# Designing a minibinder against a DUF5666 domain-containing protein

The target was a DUF5666 domain-containing protein from a Pseudomonadota bacterium.

Target sequence: MFILKKHFIKIVLLSLCGMLIFTNTSFAEENDSFELNATIMKIDLGNKMMVVAEKDIHLLIKNVKGKMHWQTIFRDAKGNTISPNTLKLRDRVLVQIEEESSGKLIALEVQKVK

Starting binder sequence: SPEEFAYDLEYAERLGRNPKQRPVHERLKEQNRREYGEPAAILLDLVARGEISPAQGFFFFLFFLFFFFN

Predicted structure:
């Protein structure tokens, strides 16, 4: 690549980045967000769901190259990241919930409590 | 990977939509720094703070990859 063309491309890209930052300062309003502190009544990792406080809560995943990973964060009482496979019925958890406009409850983080 | 980063940008936006979710984001900062490095972790933080959109974060991430790996 010619040095002049690479330098010019970098300047153009930086200018575009500056314009994008300037032109995209508005944010959509969020749906409700709340916290549940209760025991796990059901957990079904295959269907990406759990029931806490009698509410059906959906767990987030990410599919990268055909492999599923959990996007929802799972933590032990000390705050260390854990696998959701270590969660058991009747474990008490603190769940950070986002309610989508459809009424669907999304778990952002599930933390075990004592 | 850019595909994985896109998911993490969307998640960061969800966290940033409500100030009560900020503690979740703060707990992730160190993990993001270790996983993606400081420049990309800054982008995730900016999205979570509502200062840039996920699309802007993805665009900047691609530029960082282009500049540092070509």
């Amino acid at each position: 690549m010619f040095i002049l063309k690479k330098h010019f491309i970098k300047i153009v890209l930086l200018s575009l980045c500056g314009m994008l930052i300037f032109t995209n300062t508005s944010f959509a309003e969020e749906n409700d967000s709340f916290e549940l502190n209760a025991t796990i009544m059901k957990i079904d990792l295959g269907n990406k769901m759990m029931v806490v406080a009698e509410k059906d809560i959906h767990l987030l995943i990410k599919n990268v190259k055909g492999k599923m990973h959990w996007q929802t964060i799972f933590r032990d009482a000390k705050g260390n990241t854990i696998s959701p496979n270590t969660l058991k019925l009747r474990d008490r958890v603190l769940v950070q919930i986002e309610e989508e406009s459809s009424g669907k409850l999304i778990a952002l983080e599930v933390q075990k409590v004592k | 990977s850019p595909e994985e980063f896109a998911y993490d940008l969307e998640y960061a936006e969800r966290l940033g939509r409500n100030p009560k979710q900020r503690p979740v984001h703060e707990r992730l900062k160190e993990q993001n720094r270790r996983e993606y490095g400081e420049p990309a972790a800054i982008l995730l933080d900016l999205v979570a703070r509502g200062e840039i959109s996920p699309a802007q974060g993805f665009f900047f991430f691609l530029f960082f990859l282009f500049f540092f790996f070509n």

All structures and binding effects here were predicted by a model, and experiments might show otherwise.

## 1. E3D+R14Q+R17A

The first mutant altered the binder's first helix. E3 had only grazed target N63, V64 and K65. Binder R14 had lain against target E98 and L108, with salt bridges to E98 and E100, and binder R17 had also paired with target E98.

The edits were expected to reduce affinity, so the starting sequence remained the working design. No reliable binding pose emerged. Removing positive charge opposite the target's glutamates was a plausible cause, although no single edit could be blamed.

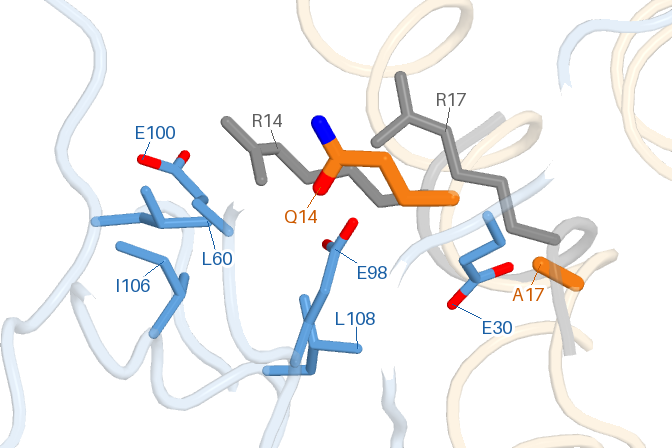
R14Q+R17A overlaid on the earlier pose near target E98, E100 and L108, with old side chains gray, new ones orange and target residues blue. These views use one predicted model apiece and draw its polar contacts as dashes; the text counts only contacts that most of the models share.

## 2. Y11V

Binder Y11, in the first helix, had rested against target L60, Q71, I73 and L108 and hydrogen-bonded to the L108 backbone. With valine there, the mutant was less likely to bind, by the model, and was set aside. Its placement was uncertain. Valine is hydrophobic, but was probably too short to cover this largely nonpolar patch.

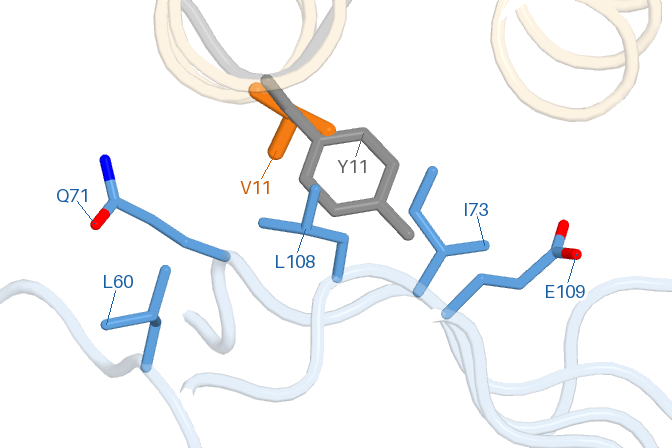
Y11V beside target L60, Q71, I73 and L108.

## 3. Q56E

This edit put a negative charge in the binder's fourth helix, where Q56 had brushed target L20 and I21. Predicted affinity stayed about the same, and the edit was not kept. The glutamate just reached target F22, while binder Q21 gained a hydrogen bond to the backbone of target I97. So marginal a position apparently tolerated the charge.

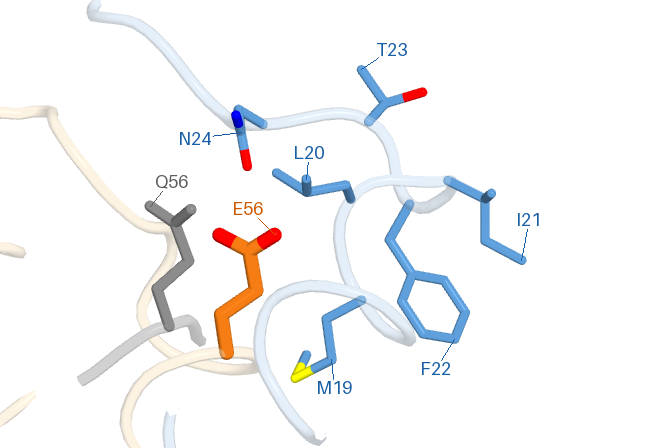
Q56E near target L20, I21 and F22.

## 4. F60S

Binder F60, also in the fourth helix, had made no lasting contact with the target. Exchanging it for a small, polar serine left the mutant about as likely to bind, by the model, and the working design stood. Serine likewise found no steady partner, though binder Q21 now leaned on target S33. There had probably been little to lose here.

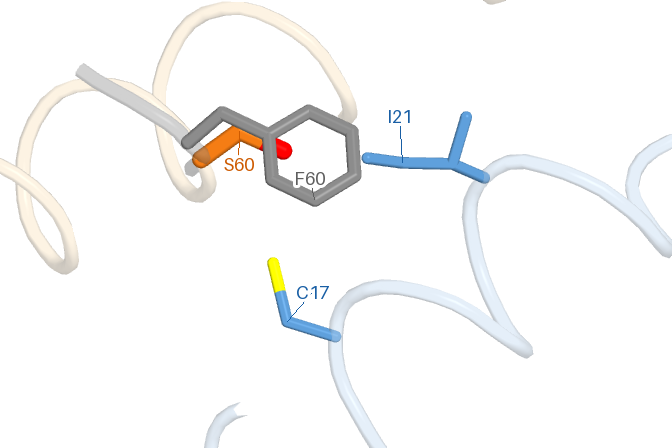
F60S with target C17 and I21.

## 5. Y7T+Y11H+R27N

Binder Y7, in the first helix, had lain along target K62, and binder Y11 had covered target L60, Q71, I73 and L108. In the second helix, R27 had formed a salt bridge with target E109 while pressing against the like-charged target R75.

The model rated this mutant less likely to bind, and it was dropped. No dependable complex was predicted. The smaller replacements may have given up too much packing, but their effects could not be separated.

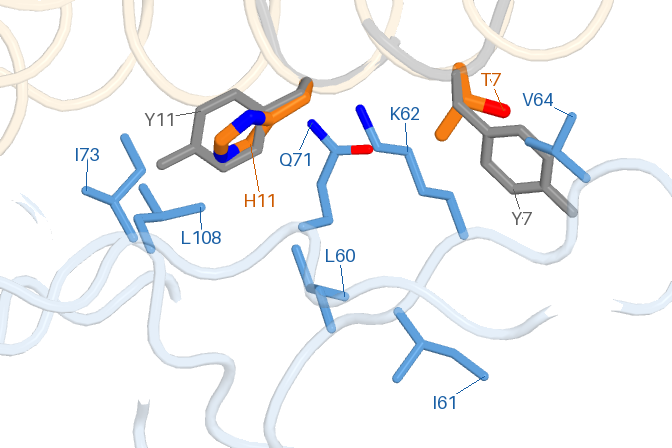
Y7T+Y11H superimposed on the earlier pose, with target L60, K62, Q71, I73 and L108.

## 6. Y7N+R17K+F60W

Before these edits, binder Y7 had touched target K62, binder R17 had paired with target E98, and binder F60 had lacked a stable partner. Reduced affinity was expected, and none of the edits was retained. The pose was unresolved. Lysine preserved the charge at position 17, so its different geometry, the lost ring at 7 or the added bulk at 60 might have been responsible.

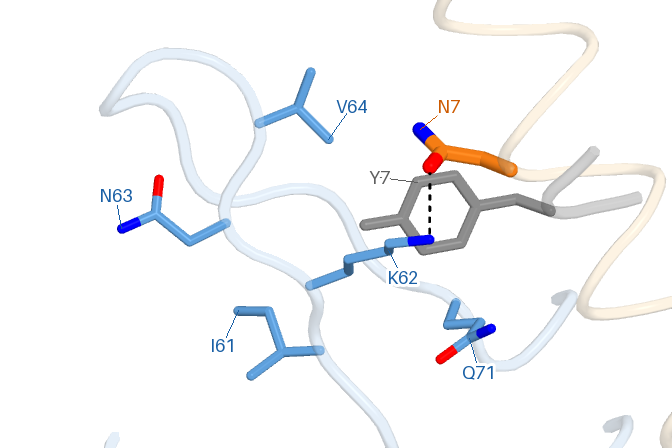
Y7N next to target K62, N63 and V64.

## 7. Y11A

Alanine removed the ring with which binder Y11 had contacted target L60, Q71, I73 and L108, along with its hydrogen-bonding hydroxyl. The edit was expected to reduce affinity and was discarded. As with valine, the model could not settle on a pose. Some part of tyrosine seemed to matter, but neither mutant distinguished ring from hydroxyl.

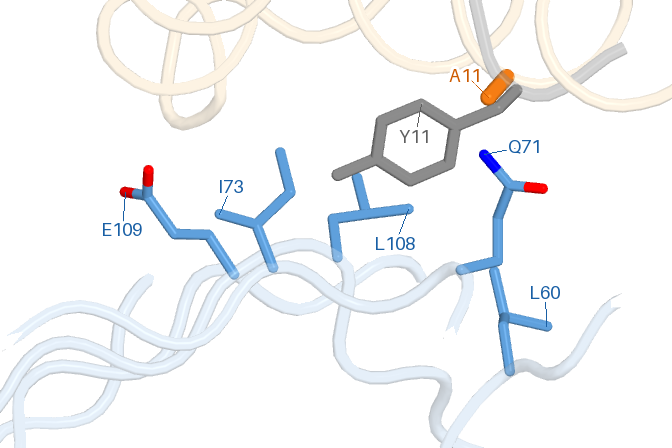
Y11A laid onto the earlier pose among target L60, Q71, I73 and L108.

## 8. K20P

Binder K20 sat at the start of the second helix, without a persistent target contact. Proline there made binding less likely, by the model, so lysine stayed. The mutant had no convincing pose, and lost contacts did not explain why. Proline restricts the backbone and may have disturbed the neighboring binder residues N18 and Q21, which met target S33.

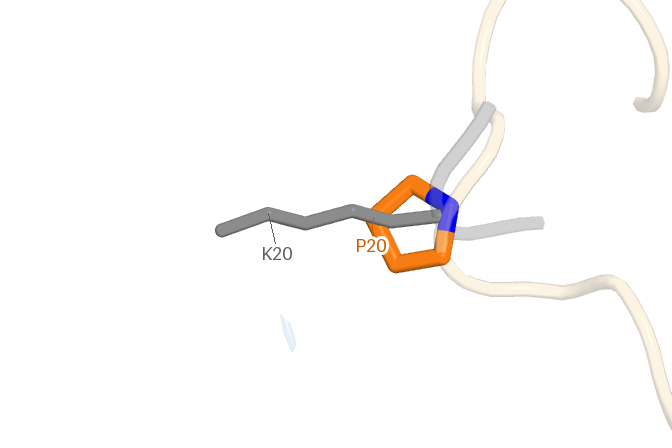
K20P overlaid on the earlier pose, with no target residue close enough to show.

## 9. Q21N

Binder Q21, in the second helix, had hydrogen-bonded to target S33 and rested on target L108. Asparagine offered the same amide on a side chain one methylene shorter.

This edit was expected to enhance affinity greatly, and the mutant became the working design. N21 kept those contacts and added a hydrogen bond to target Q96. Binder K20 gained a salt bridge with target D32 and packing against S33, while binder F60 settled against target L20. The shorter, less flexible side chain probably held its amide where it could serve both polar partners.

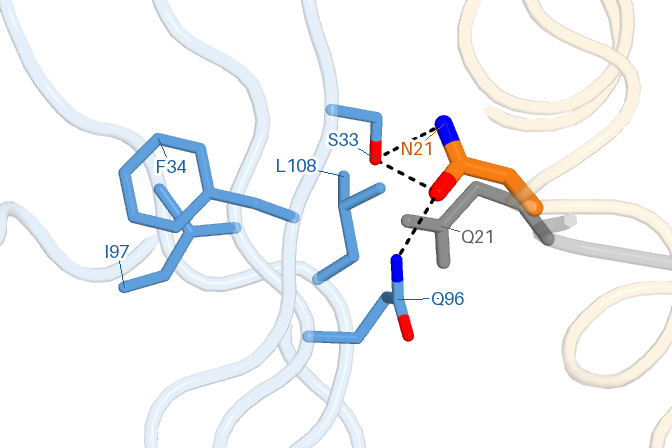
Q21N among target S33, Q96 and L108.

## 10. L15V

Binder L15, in the first helix, had made a hydrophobic contact with target L108. With the smaller valine, predicted affinity was essentially unchanged, and leucine was retained.

V15 only skimmed target L108. Packing was also lost between binder R14 and target L60, binder N21 and target L108, and binder F60 and target L20, while binder R27 came against target R75. The lost contacts seemed to be secondary ones.

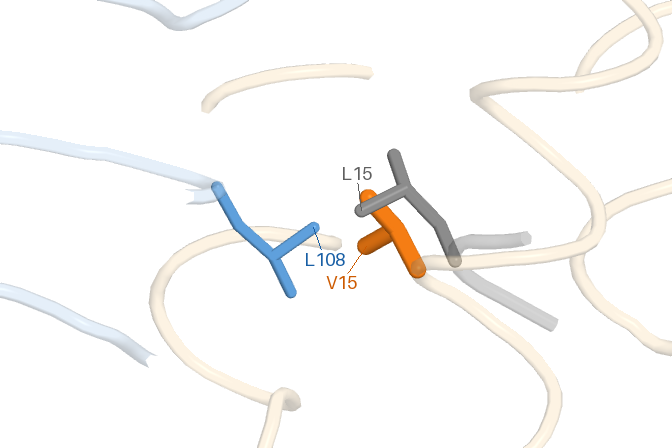
L15V beside target L108.

## 11. N18E

Binder N18, in the loop between the first two helices, had hydrogen-bonded to the backbone of target N31. The glutamate mutant was far less likely to bind, by the model, and was rejected. It could not be placed with confidence. A longer, negative side chain may have broken that bond and been repelled by target E30 and D32.

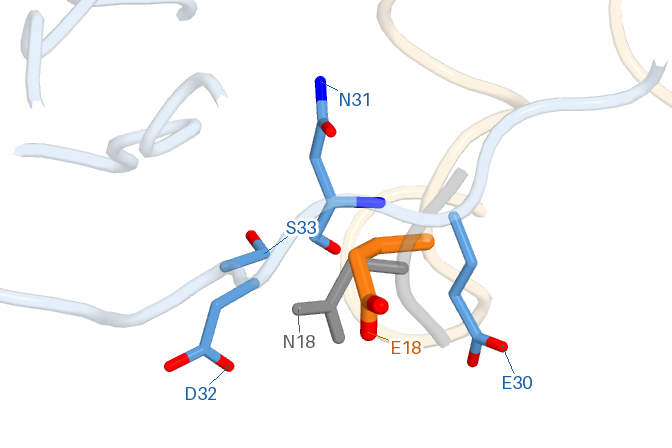
N18E near target E30, N31, D32 and S33.

## 12. N21R

Arginine replaced binder N21, which had hydrogen-bonded to target S33 and Q96 and touched L108. A large reduction in affinity was expected, so asparagine remained. No trustworthy pose was found. A site that favored asparagine even over glutamine probably could not accommodate a long, charged side chain.

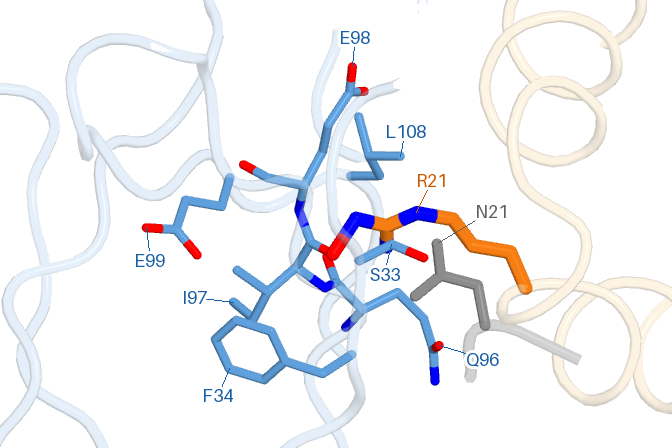
N21R with target S33, Q96, E98 and L108.

## 13. Y11I

In the working design, binder Y11 lay against target L60, Q71 and I73 and still bonded to the L108 backbone. Isoleucine made the mutant much less likely to bind, by the model, and was not adopted. Its contacts could not be assigned. Hydrophobicity alone seemed insufficient, perhaps because a branched side chain lacks the reach and flat face of a ring.

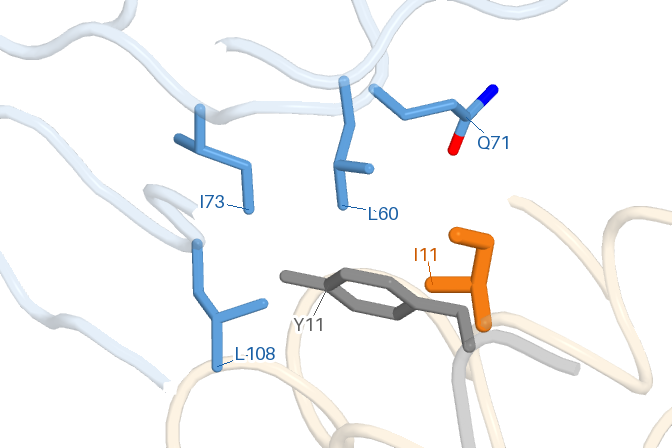
Y11I facing target L60, Q71, I73 and L108.

## 14. R17K+V24Q+F60T

Binder R17 had paired with target E98 and touched target F27. Binder V24, in the second helix, had sat against target Q96 and E109, and binder F60 had by now come to rest on target C17, L20 and I21.

Together the edits were expected to reduce affinity sharply, and the working design was unchanged. No clear binding mode remained. Each edit altered an existing contact, so any of them could have contributed.

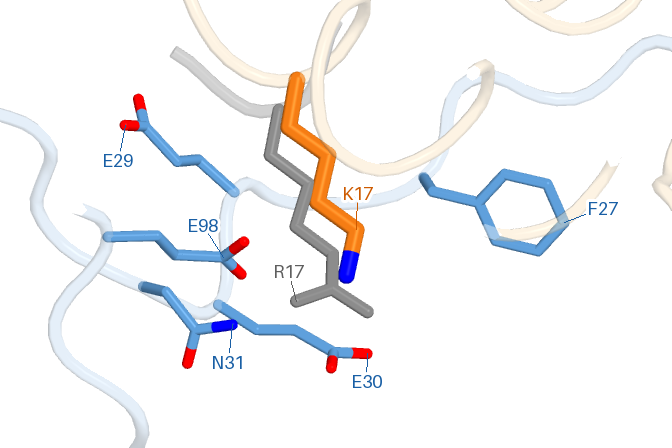
R17K near target F27, E29 and E98.

## 15. Y11F

Phenylalanine kept the ring that binder Y11 had laid against target L60, Q71 and I73, but lacked the hydroxyl for bonding to the L108 backbone. The mutant was more likely to bind, by the model, and Y11F joined Q21N in the working design.

F11 nestled against target L60, Q71 and L108. Binder Y7 gained a hydrogen bond to the backbone of target N63, and binder V24 and R27 gained packing against target L108 and R75, respectively. Binder K20 lost its salt bridge to target D32, and binder F67 its contact with target L13. The ring thus appeared to be the valuable part of tyrosine. Its hydroxyl may have cost more to remove from water than the hydrogen bond repaid.

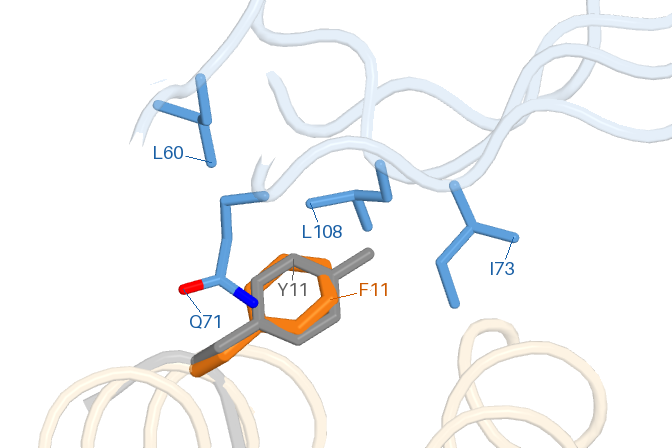
Y11F against target L60, Q71, I73 and L108.

## 16. E3H

Near the start of the first helix, binder E3 now lay against target V64 and K65. Histidine was expected to reduce affinity and was not carried forward. H3 only brushed those residues, and binder V24 lost its contact with target L108. Glutamate's negative charge may have suited the nearby lysine, even without a salt bridge.

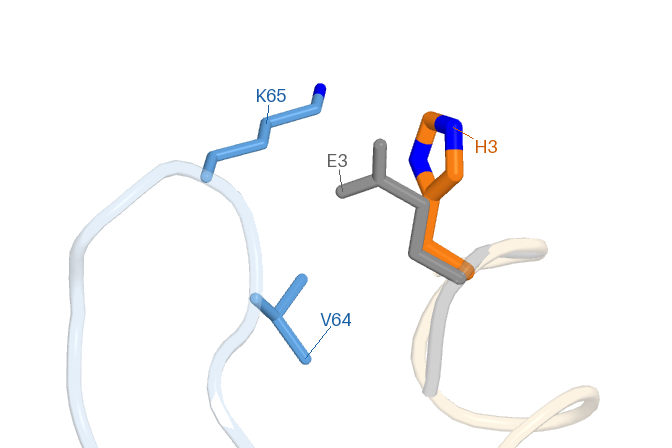
E3H beside target V64 and K65, with the old binder laid onto the new pose.

## 17. R27Y+L28F+A55Q

Binder R27 had formed a salt bridge with target E109 but also pressed against the positive target R75. Its neighbor in the second helix, L28, had scarcely reached target Q71 and I73. Binder A55, in the fourth helix, had no regular contact.

The combination was expected to enhance affinity, and all three edits entered the working design. Y27 lay against target I73 and R75, hydrogen-bonding to T81 and to the backbones of G79 and T81. Binder F28 packed against target I73, binder Q55 still had no steady partner, and binder V24 lost its packing with target L108. Relief of charge repulsion, new hydrogen bonds and fuller coverage of I73 probably outweighed the lost salt bridge, although no edit was tested alone.

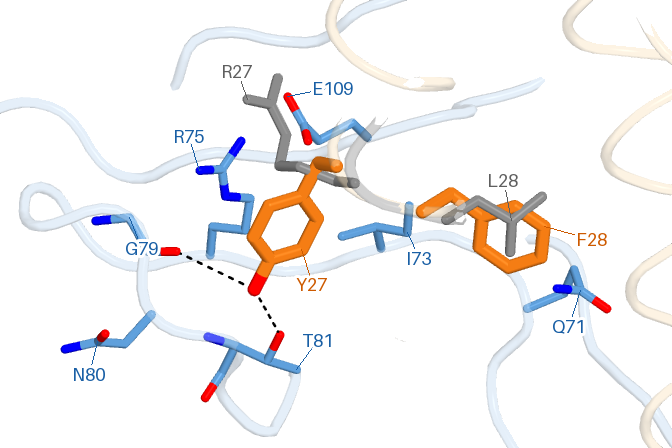
R27Y+L28F near target I73, R75, G79 and T81, with the old binder superimposed on the new pose.

## 18. R17D

This edit reversed the charge of binder R17, which had touched target E29 and formed a salt bridge with E98. By the model, binding became far less likely, and arginine was kept. The mutant had no well-defined pose. Aspartate presumably turned attraction to the target's glutamates into repulsion, besides shortening the side chain's reach.

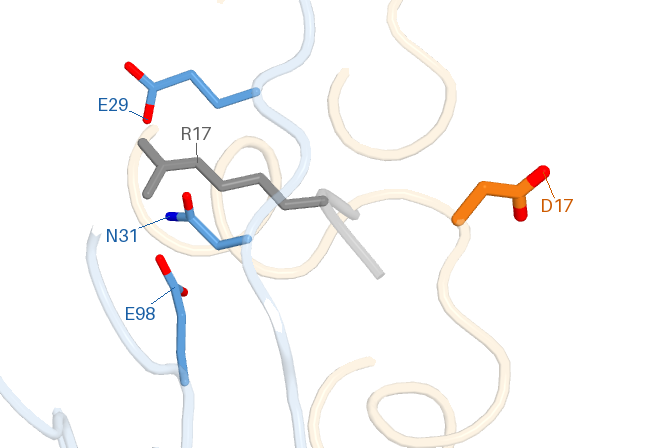
R17D overlaid on the earlier pose near target E29, N31 and E98.

## 19. F11Q

Binder F11, by then in contact with target L60, Q71, I73 and L108, was changed to glutamine. Affinity was expected to fall steeply, and the edit was left out. The model gave no reliable arrangement of the complex. A flexible, polar side chain probably made a poor substitute for the ring on this hydrophobic surface.

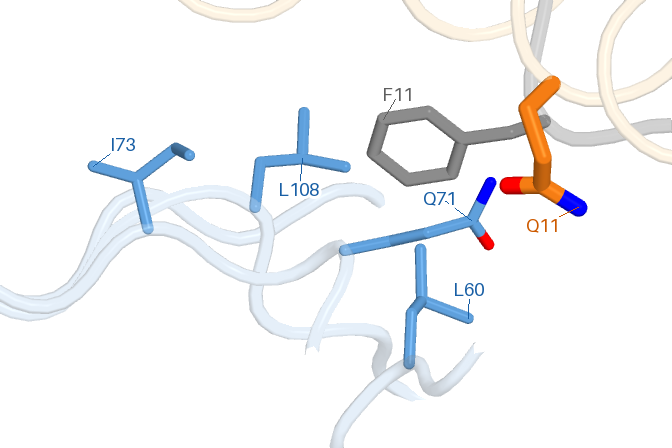
F11Q among target L60, Q71, I73 and L108.

## The resulting design and its lessons

The best design carried Y11F+Q21N+R27Y+L28F+A55Q and was far more likely to bind than the starting sequence, by the model, with a confidently predicted interface.

Final binder sequence: SPEEFAYDLEFAERLGRNPKNRPVHEYFKEQNRREYGEPAAILLDLVARGEISPQQGFFFFLFFLFFFFN

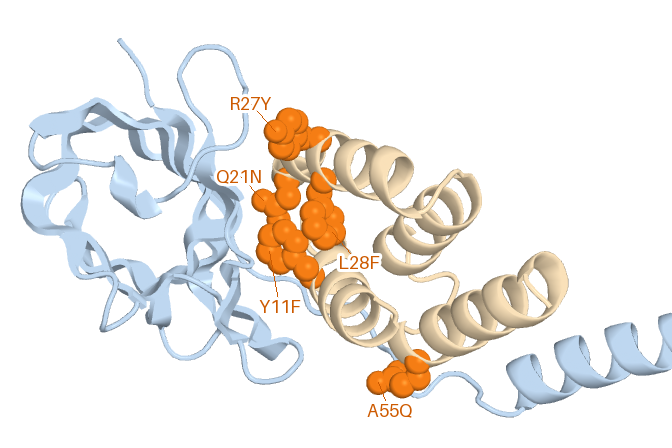
The whole final complex, with the target pale blue, the binder pale orange and side chains that differ from the start as orange spheres.

The predictions favored an interface carried by the binder's first two helices and their connecting loop. The clearest preferences were a nonpolar aromatic ring at position 11, over target L60, Q71, I73 and L108, and a short amide at 21, between target S33 and Q96. Aromatic residues at 27 and 28, near target I73, were favored as part of a combined change.

Around these, the predictions favored complementary charges: arginines at binder positions 14 and 17 facing target E98, and glutamate at 3 near target K65. Binder E4 and D8 paired with target K62, but were never varied. Positions 15, 56 and 60 tolerated the single edits tried, though 60 was tested alone only before it engaged the target.

The choices to avoid, by the model, were small, branched or polar nonaromatic side chains at binder position 11, arginine at 21, proline at 20, histidine at 3, and acidic residues at 17 or 18, opposite the target's own acidic surface.